Substitutions in a minibinder against a Photorhabdus luminescens protein

The target was a protein listed as Photorhabdus luminescens subsp. laumondii TTO1 complete genome segment 8/17, possibly just one domain of it.

Target sequence: MAHIQLGNGEIINLTEAETRNSREAKGGYVYMLDNIAYKPMNLNNSIKSVFKNCDRSYGLPSVYLDVFNAKFSFQGSNGIDRNDDATIIKMKRIDTSNNSGNHFFQISHGGRANLENFINNESDKERLKRILRALCAARESNLKDIQGFYSSKGSNPILFCDIHCGTTPSLEIEELIEYTQNRMKNSLDD

Starting binder sequence: SRRRGRGRFGDEDAMYEAAVHMVAAPARRLLRAGRMDDAVAHIREVLANPDDGDAEFLRDTLAQLARELRDRPALVEAFRRRLQ

This is the structural model for those sequences.
């Protein structure tokens, strides 16, 4: 029933997708297929322009895989089929099951302590540099309600999700940057 | 889609609000550093593919900058003129 039609005619069939309610999403749902989540939004080229390459453009490593415009077909609550222009947010669906090595964090909900422990236990200099770079990017973009995933495996130690921004940097992010810098300084002395 | 001013952006507009803030923050820093040309280039890069939505986004971004640079209204006005 629900599907996304790309400009090249390719169809993403969402009929079998698991759904999650979302007030931000066009049609009210985020659609999850395996390791991918699709969030249809009202058509907005500014959301596409800003978030399509947010790692490249703003240094924010994130779960966002792609942001693109498409036709979104769905059945409205009144039973009438809709086929609307939409901006589609394509995201990684992070596996946080046991032994995945991936963990959700939200700084306002104890995530700072979890991140400090994660940083303290990280021994790879390149991964520490990537952590610091991600935290600095969060500061520069004035992220608020900061949340995401940290991972003990692979090259992406931090991926932000549900990006929200304020007008000033979070105090907690400044403290995490200092914590990471001190960790790296002590590691270099070894 | 809603274009109402109630609650600024409402729940369904949170990602749009984030986009506005993400563009405004570097522009503010560049403007405060006296780097007007770089701030103009930053905004123009984001708006490189104009459509019906880009005028609204520019308006909202400039409004956000005006709030953040309340102490420097002449700077914001000069920036606005450069973008026209």
């Amino acid at each position: 029933m629900a599907h996304i039609q790309l400009g090249n005619g390719e169809i993403i069939n969402l009929t079998e997708a698991e759904t999650r309610n979302s007030r931000e999403a066009k049609g009210g749902y985020v659609y999850m297929l395996d390791n991918i989540a699709y969030k249809p939004m009202n058509l907005n080229n500014s959301i596409k322009s800003v978030f399509k390459n947010c790692d490249r453009s703003y240094g924010l490593p994130s779960v966002y895989l792609d942001v693109f415009n498409a036709k979104f077909s769905f059945q409205g609550s009144n039973g009438i089929d809709r086929n609307d222009d939409a901006t589609i947010i394509k995201m990684k669906r992070i596996d946080t099951s046991n032994n995945s090595g991936n963990h959700f964090f939200q700084i306002s909900h104890g995530g700072r302590a979890n991140l400090e422990n994660f940083i303290n236990n990280e021994s790879d200099k390149e991964r520490l540099k990537r952590i610091l770079r991600a935290l600095c990017a969060a500061r520069e973009s004035n992220l608020k309600d900061i949340q995401g995933f940290y991972s003990s495996k692979g090259s992406n130690p931090i991926l932000f999700c549900d990006i929200h921004c304020g007008t000033t940097p979070s105090l907690e992010i400044e403290e995490l940057i200092e914590y990471t810098q001190n960790r790296m300084k002590n590691s270099l002395d070894d | 889609s809603r274009r109402r001013g109630r609650g600024r952006f409402g729940d369904e507009d949170a990602m749009y609000e984030a986009a506005v803030h993400m563009v405004a923050a570097p522009a503010r820093r560049l403007l405060r550093a006296g780097r007007m040309d770089d701030a103009v280039a930053h905004i123009r890069e984001v708006l490189a593919n104009p459509d019906d939505g880009d005028a609204e986004f520019l308006r909202d971004t400039l409004a956000q900058l005006a709030r953040e640079l309340r102490d420097r209204p002449a700077l914001v006005e000069a920036f606005r003129r450069r973008l026209q």

All structures and outcomes here were computed, and none was measured.

1. Seemingly, the Glu12→Asp + Ala18→Arg + Arg29→His mutant had far lower predicted affinity than the starting design, which remained the incumbent. Binder Arg29 had formed a salt bridge and a backbone hydrogen bond with target Glu140, while Glu12 and Ala18, also in the first helix, had only grazed the target. The mutant could not be placed reliably. Histidine probably could not replace the salt bridge, and arginine at 18 may have crowded target Phe51 and Cys165.

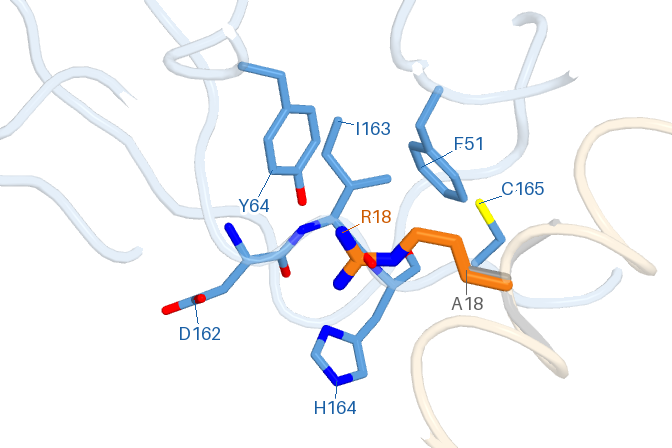
Ala18→Arg overlaid on the earlier pose, with the old side chain gray, the new one orange, and target residues including Phe51, Ile163 and Cys165 blue. Dashes in these pictures mark polar contacts in a single prediction; the description keeps to bonds found in a majority of the models.

2. With Arg2→Glu + Phe57→His, predicted binding weakened sharply, and the incumbent stayed. Binder Phe57, in the third helix, had rested against target Ser46, whereas Arg2, in the N-terminal loop, had no lasting partner. No dependable pose emerged. Exchanging a contacting phenyl ring for a smaller, more polar ring seemed the likelier cause, although the charge reversal could not be excluded.

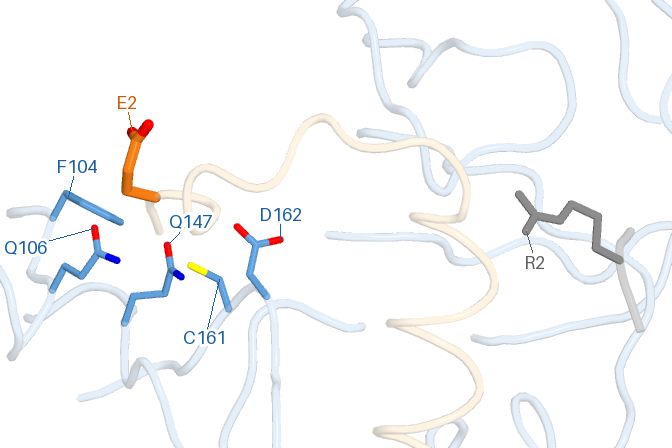
Arg2→Glu overlaid on the earlier pose, with target Phe104, Gln106 and Asp162.

3. Regarding the target, the Met15→Trp + Ala19→Val mutant was predicted to be a far worse binder than the incumbent and was dropped. Binder Met15 had nestled among target Met41, Ile47, Phe51 and Ile89, with Ala19, a helical turn away, against target Val50. Both substitutions added bulk, and the mutant had no convincing placement. This hydrophobic patch may have suited a flexible, unbranched chain better than a rigid indole.

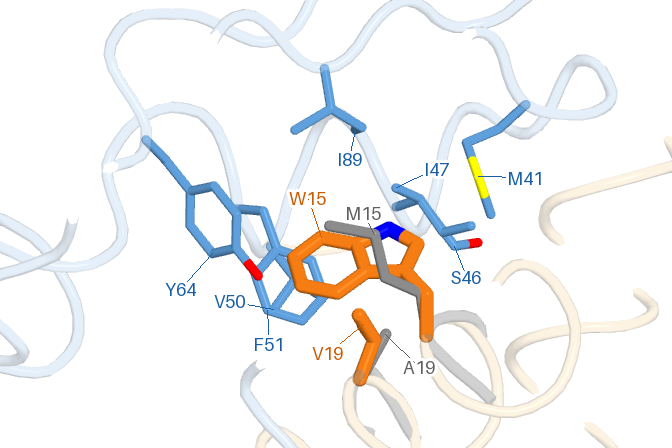
Met15→Trp + Ala19→Val overlaid on the earlier pose, with target Met41, Ile47, Val50 and Phe51.

4. The Val23→Leu + Ala25→Leu + Glu68→Gln mutant appeared to have lower computed affinity than the incumbent, which was kept. The original residues had made only glancing contacts: Val23 with target Val50 and Tyr58, Ala25 with target Glu140 and Asn142, and Glu68 with target Thr167. The leucines may have been too large for the first helix to seat properly, but the mutant's pose was too uncertain to show this.

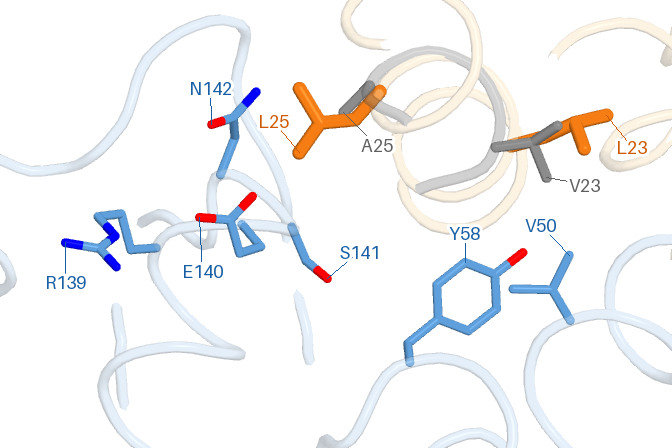
Ala25→Leu + Val23→Leu overlaid on the earlier pose, with target Val50, Tyr58, Glu140 and Asn142.

5. With Leu47→Phe + Asp51→Ser, predicted binding improved greatly, and this mutant became the incumbent. Binder position 47, in the second helix, had no stable target contact before or after, and serine gave up the hydrogen bond from Asp51 to target Asn45. The binder shifted, bringing its Ala25 against target Glu140, while its Arg28 replaced Arg29 in bonding to that residue's backbone. Direct contacts did not explain the gain, which may have come from the repositioning.

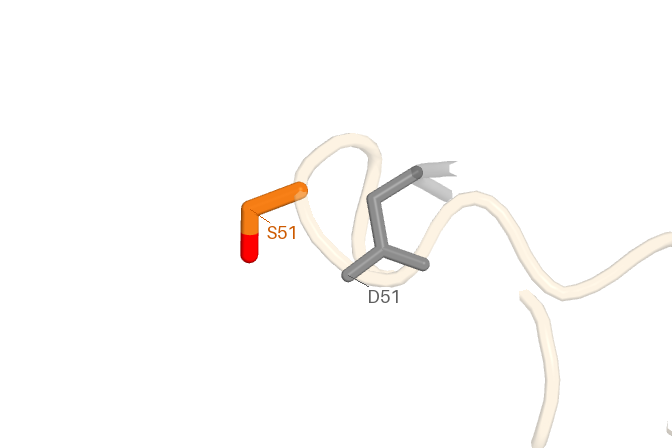
Asp51→Ser, with the old binder overlaid on the new pose and no target residue near enough to draw.

6. The Arg2→Gln + Gly7→Pro + Ala25→Leu mutant was modelled as a much poorer binder of the target than the incumbent and was discarded. In the binder's loop, Gln2 reached target Arg93 and Pro7 brushed target Arg20. Leu25 lay against target Ser141 and Asn142 instead of Glu140, and the shifted binder lost the hydrogen bonds from its His21 and Arg28 to the backbones of target Gly166 and Glu140, respectively. Leucine's bulk plausibly displaced the helix.

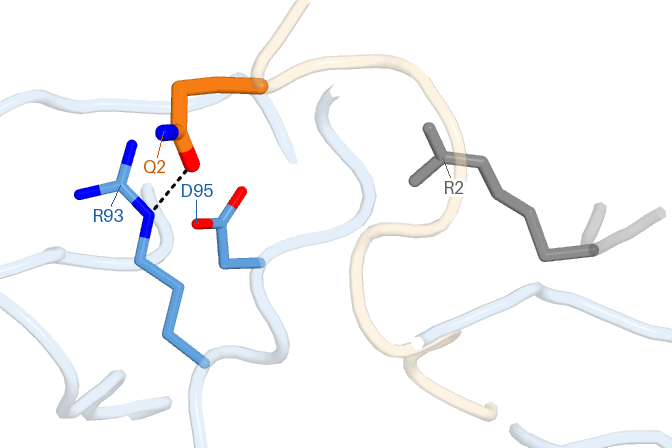
Arg2→Gln, with the old binder overlaid on the new pose, beside target Arg93 and Asp95.

7. Seemingly, the Ser1→Gln + Arg4→His + Ala19→Ser mutant had about the same predicted affinity as the incumbent, which stayed. Binder positions 1 and 4 never engaged the target steadily. Ser19 met target Val50 as alanine had, and neighbouring Ala18 gained contact with target Phe51. Serine was presumably small enough to fit despite its hydroxyl.

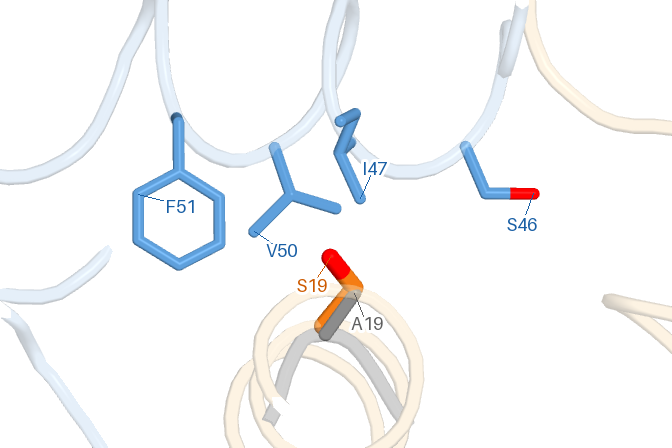
Ala19→Ser with target Ser46, Ile47, Val50 and Phe51.

8. With Arg3→Asn + Arg6→Lys + Phe57→Thr, computed binding weakened greatly, and nothing was carried forward. Binder Arg3 had leaned on target Glu24, and Arg6 on target His164; the first contact vanished and the second faded. Thr57 hydrogen-bonded to target Ser46 but no longer covered target Val50 as phenylalanine had. The pose moved, and binder Ala25 and Arg28 lost their hold on target Glu140. The new hydrogen bond apparently could not offset these losses.

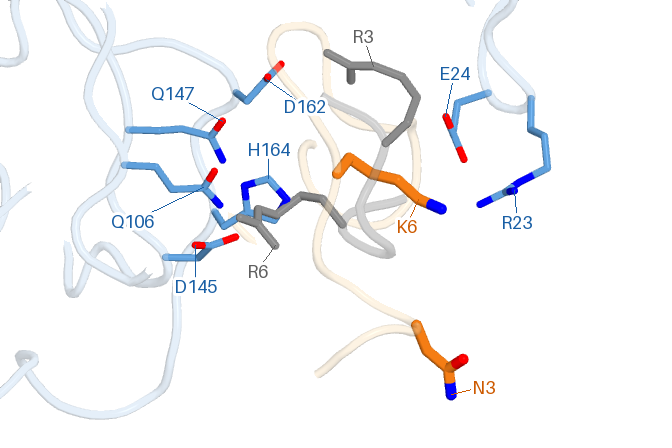
Arg6→Lys + Arg3→Asn with target Glu24, Asp162 and His164.

9. Toward the target, the Arg4→Asn + Asp11→Lys mutant was a worse predicted binder than the incumbent and was set aside. Binder position 4 again had no regular partner. Asp11, in the loop before the first helix, had formed a salt bridge with target Lys39, despite lying near the target's acidic Glu24 and Asp162. Lysine lost that bridge and approached target Arg23, so the reversal probably traded an attraction for a new repulsion on this mixed-charge surface.

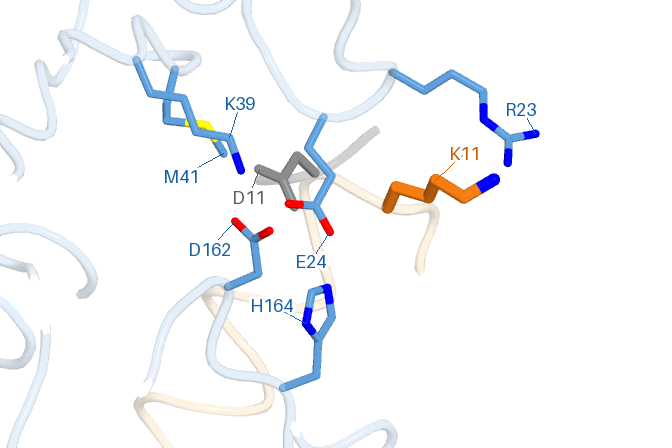
Asp11→Lys with target Arg23, Glu24, Lys39 and Asp162.

10. The Met15→Phe + Glu68→Gln mutant's modelled affinity seemed far lower than that of the incumbent, which was retained. Binder Met15 had fitted against target Ile47, Phe51 and Ile89, while Glu68 had only skimmed target Asn142. As with tryptophan, an aromatic residue at 15 came with no trustworthy pose, suggesting that shape mattered as well as hydrophobicity. However, Glu68→Gln had also appeared in an earlier mutant that could not be placed.

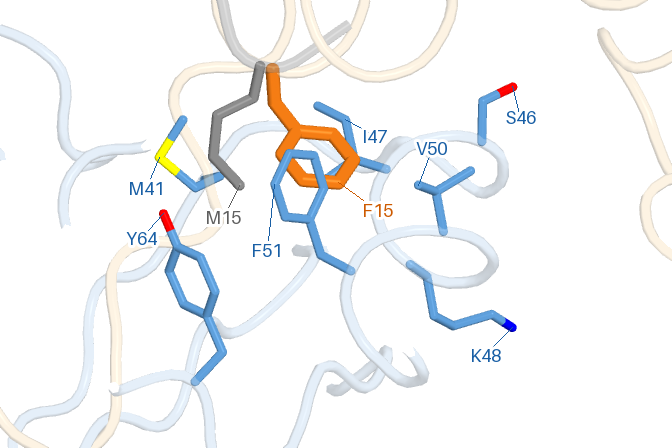
Met15→Phe overlaid on the earlier pose, with target Met41, Ile47 and Phe51.

11. With Arg8→Lys + Val23→Ala + His42→Ile, expected binding fell steeply, leaving the incumbent in place. Binder Arg8 had no persistent contact, but Val23 and His42, from the first and second helices, had both lightly touched target Tyr58. The mutant's placement was unresolved. Shortening one side chain and making the other β-branched may have spoiled the fit around the tyrosine, though such faint contacts hardly explained so large a loss.

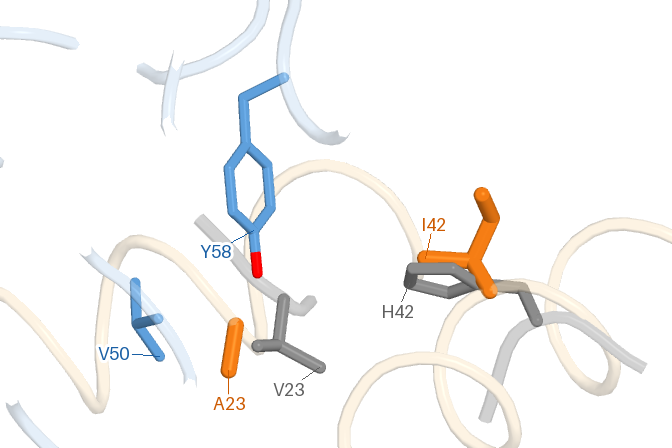
Val23→Ala + His42→Ile with target Val50 and Tyr58.

12. Regarding the target, the Glu12→Pro + Pro26→Asp mutant was predicted to be about as good a binder as the incumbent and was not adopted. Binder Glu12 had hydrogen-bonded to target Asn42, whereas Pro12 sat against target Met41. Asp26 kept proline's contact with target Tyr58. As the pose shifted, binder Met15 exchanged target Ile47 for Met41 and Leu43. Proline is often tolerated at a helix's start, and the gains and losses may have cancelled.

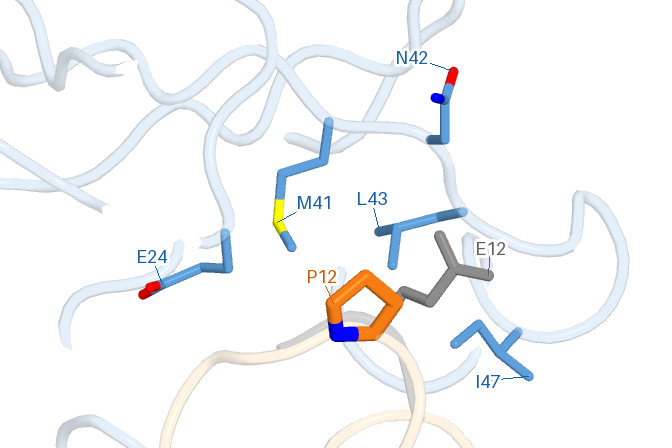
Glu12→Pro with target Met41, Asn42 and Leu43.

13. Apparently, the Arg2→Lys + Ala25→Leu + Arg28→Met mutant had lower predicted affinity than the incumbent, which stood. Binder Lys2 found no steady partner, and Leu25 again met target Ser141 and Asn142 rather than Glu140. Methionine could not donate Arg28's hydrogen bond to the backbone of target Glu140, although binder Arg29 took up that role in the shifted pose. Every mutant carrying Leu25 had fared worse, suggesting a need for a small residue, but the substitution was never tested alone.

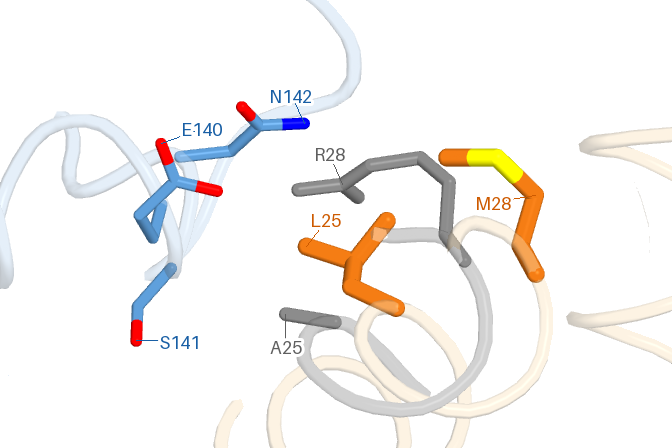
Ala25→Leu + Arg28→Met with target Glu140, Ser141 and Asn142.

14. With Gly10→Pro + Ala18→Gly, modelled binding weakened severely, and the mutant was rejected. Binder Ala18 had sat against target Cys165, which glycine scarcely reached, and Pro10 lost a faint contact with target Glu24. The pose changed, pulling binder Met15 off target Phe51 and Ile89, and binder Ala19 off target Val50. Glycine may have removed a useful methyl group and loosened the helix, or proline may have redirected the preceding loop.

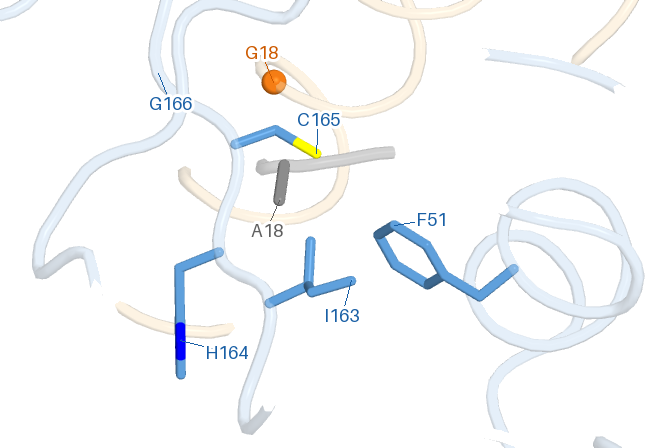
Ala18→Gly with target Phe51, Ile163 and Cys165.

15. The Arg8→Asp + His21→Ile mutant was computed to bind the target about as well as the incumbent, which was kept. Binder Asp8 only brushed target Arg23. Ile21 lost histidine's hydrogen bond to the backbone of target Gly166 but lay against both that residue and Cys165. Binder Ala18 and Met22 also gained contacts with target His164 and Cys165, respectively, so added packing may have compensated for the bond.

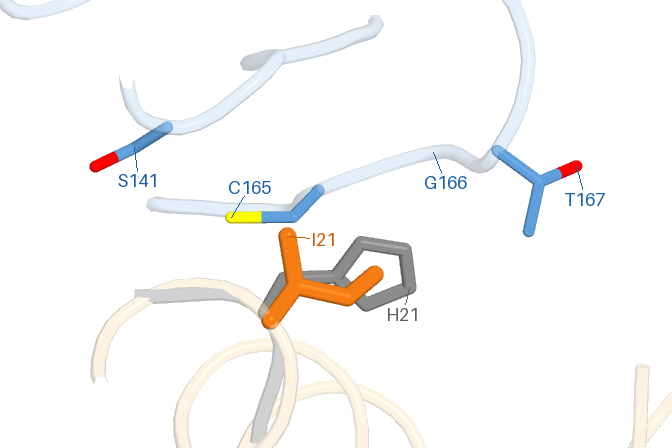
His21→Ile with target Ser141, Cys165 and Gly166.

16. Seemingly, the Tyr16→His + His42→Phe + Ser51→Asp mutant had higher predicted affinity than the incumbent, and it took over. Binder His16 kept tyrosine's contact with target Ile47 but not Ser46. Phe42 settled against target Tyr58, which histidine had only grazed. Unlike serine, the restored Asp51 engaged target Asn44 and Asn45, hydrogen-bonding to the latter's backbone. The pose shifted, and binder Met15 traded target Ile47 for Met41 and Leu43. Aromatic packing and the polar loop contacts could both have helped, but neither was isolated.

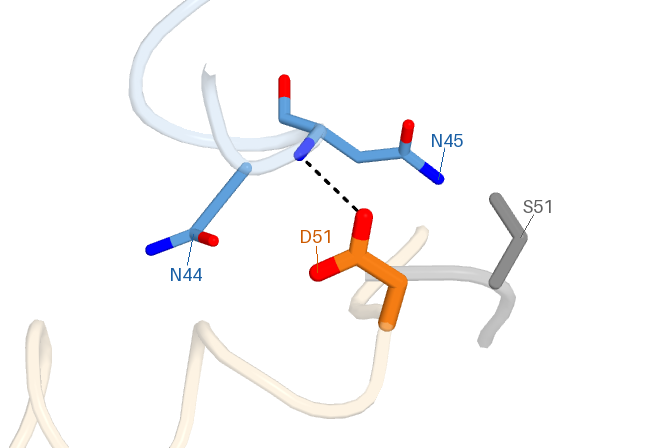
Ser51→Asp, with the old binder overlaid on the new pose, beside target Asn44 and Asn45.

The best design overall was mutant 16, which differed from the start by Tyr16→His + His42→Phe + Leu47→Phe. It was predicted to bind far better than the starting design, with a confidently modelled interface.

Final binder sequence: SRRRGRGRFGDEDAMHEAAVHMVAAPARRLLRAGRMDDAVAFIREVFANPDDGDAEFLRDTLAQLARELRDRPALVEAFRRRLQ

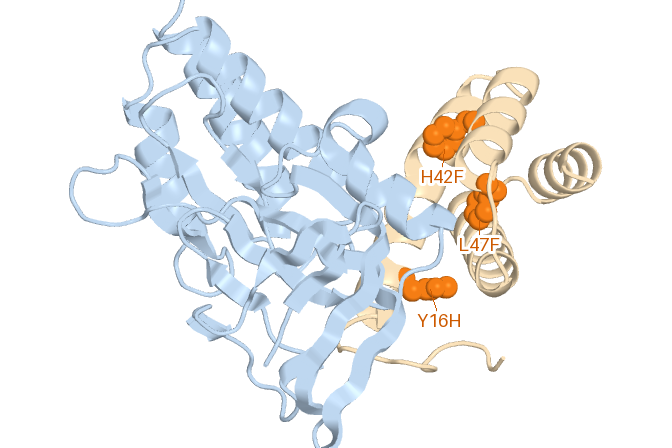
The final complex, with the target pale blue, the binder pale orange and side chains that differ from the start as orange spheres.

The predictions favored a first helix closely fitted to the target's hydrophobic surface. In the final binder, flexible Met15 lay among target Met41, Leu43, Phe51 and Ile89, and Met22 among target Val50, Phe51, Cys54, Tyr58 and Leu60. Small residues appeared to suit the surrounding binder positions: alanine at 18 and 25, and alanine or serine at 19. Phenylalanines extended the interface, with Phe42 on target Tyr58, Phe47 on target Ser46, Phe57 across target Ser46, Ile47 and Val50, and the never-varied Phe9 in a patch including target Phe72 and Phe74. Polar contacts included Arg28 with target Glu140, and Asp51 and Asp54 along target Asn44 to Ser46.

The predictions disfavored binders with aromatics at 15, arginine or glycine at 18, leucine at 25, lysine at 11, smaller polar residues at 57, or replacements for Val23 or Arg28. Because every mutant combined substitutions, each of these preferences remained an inference.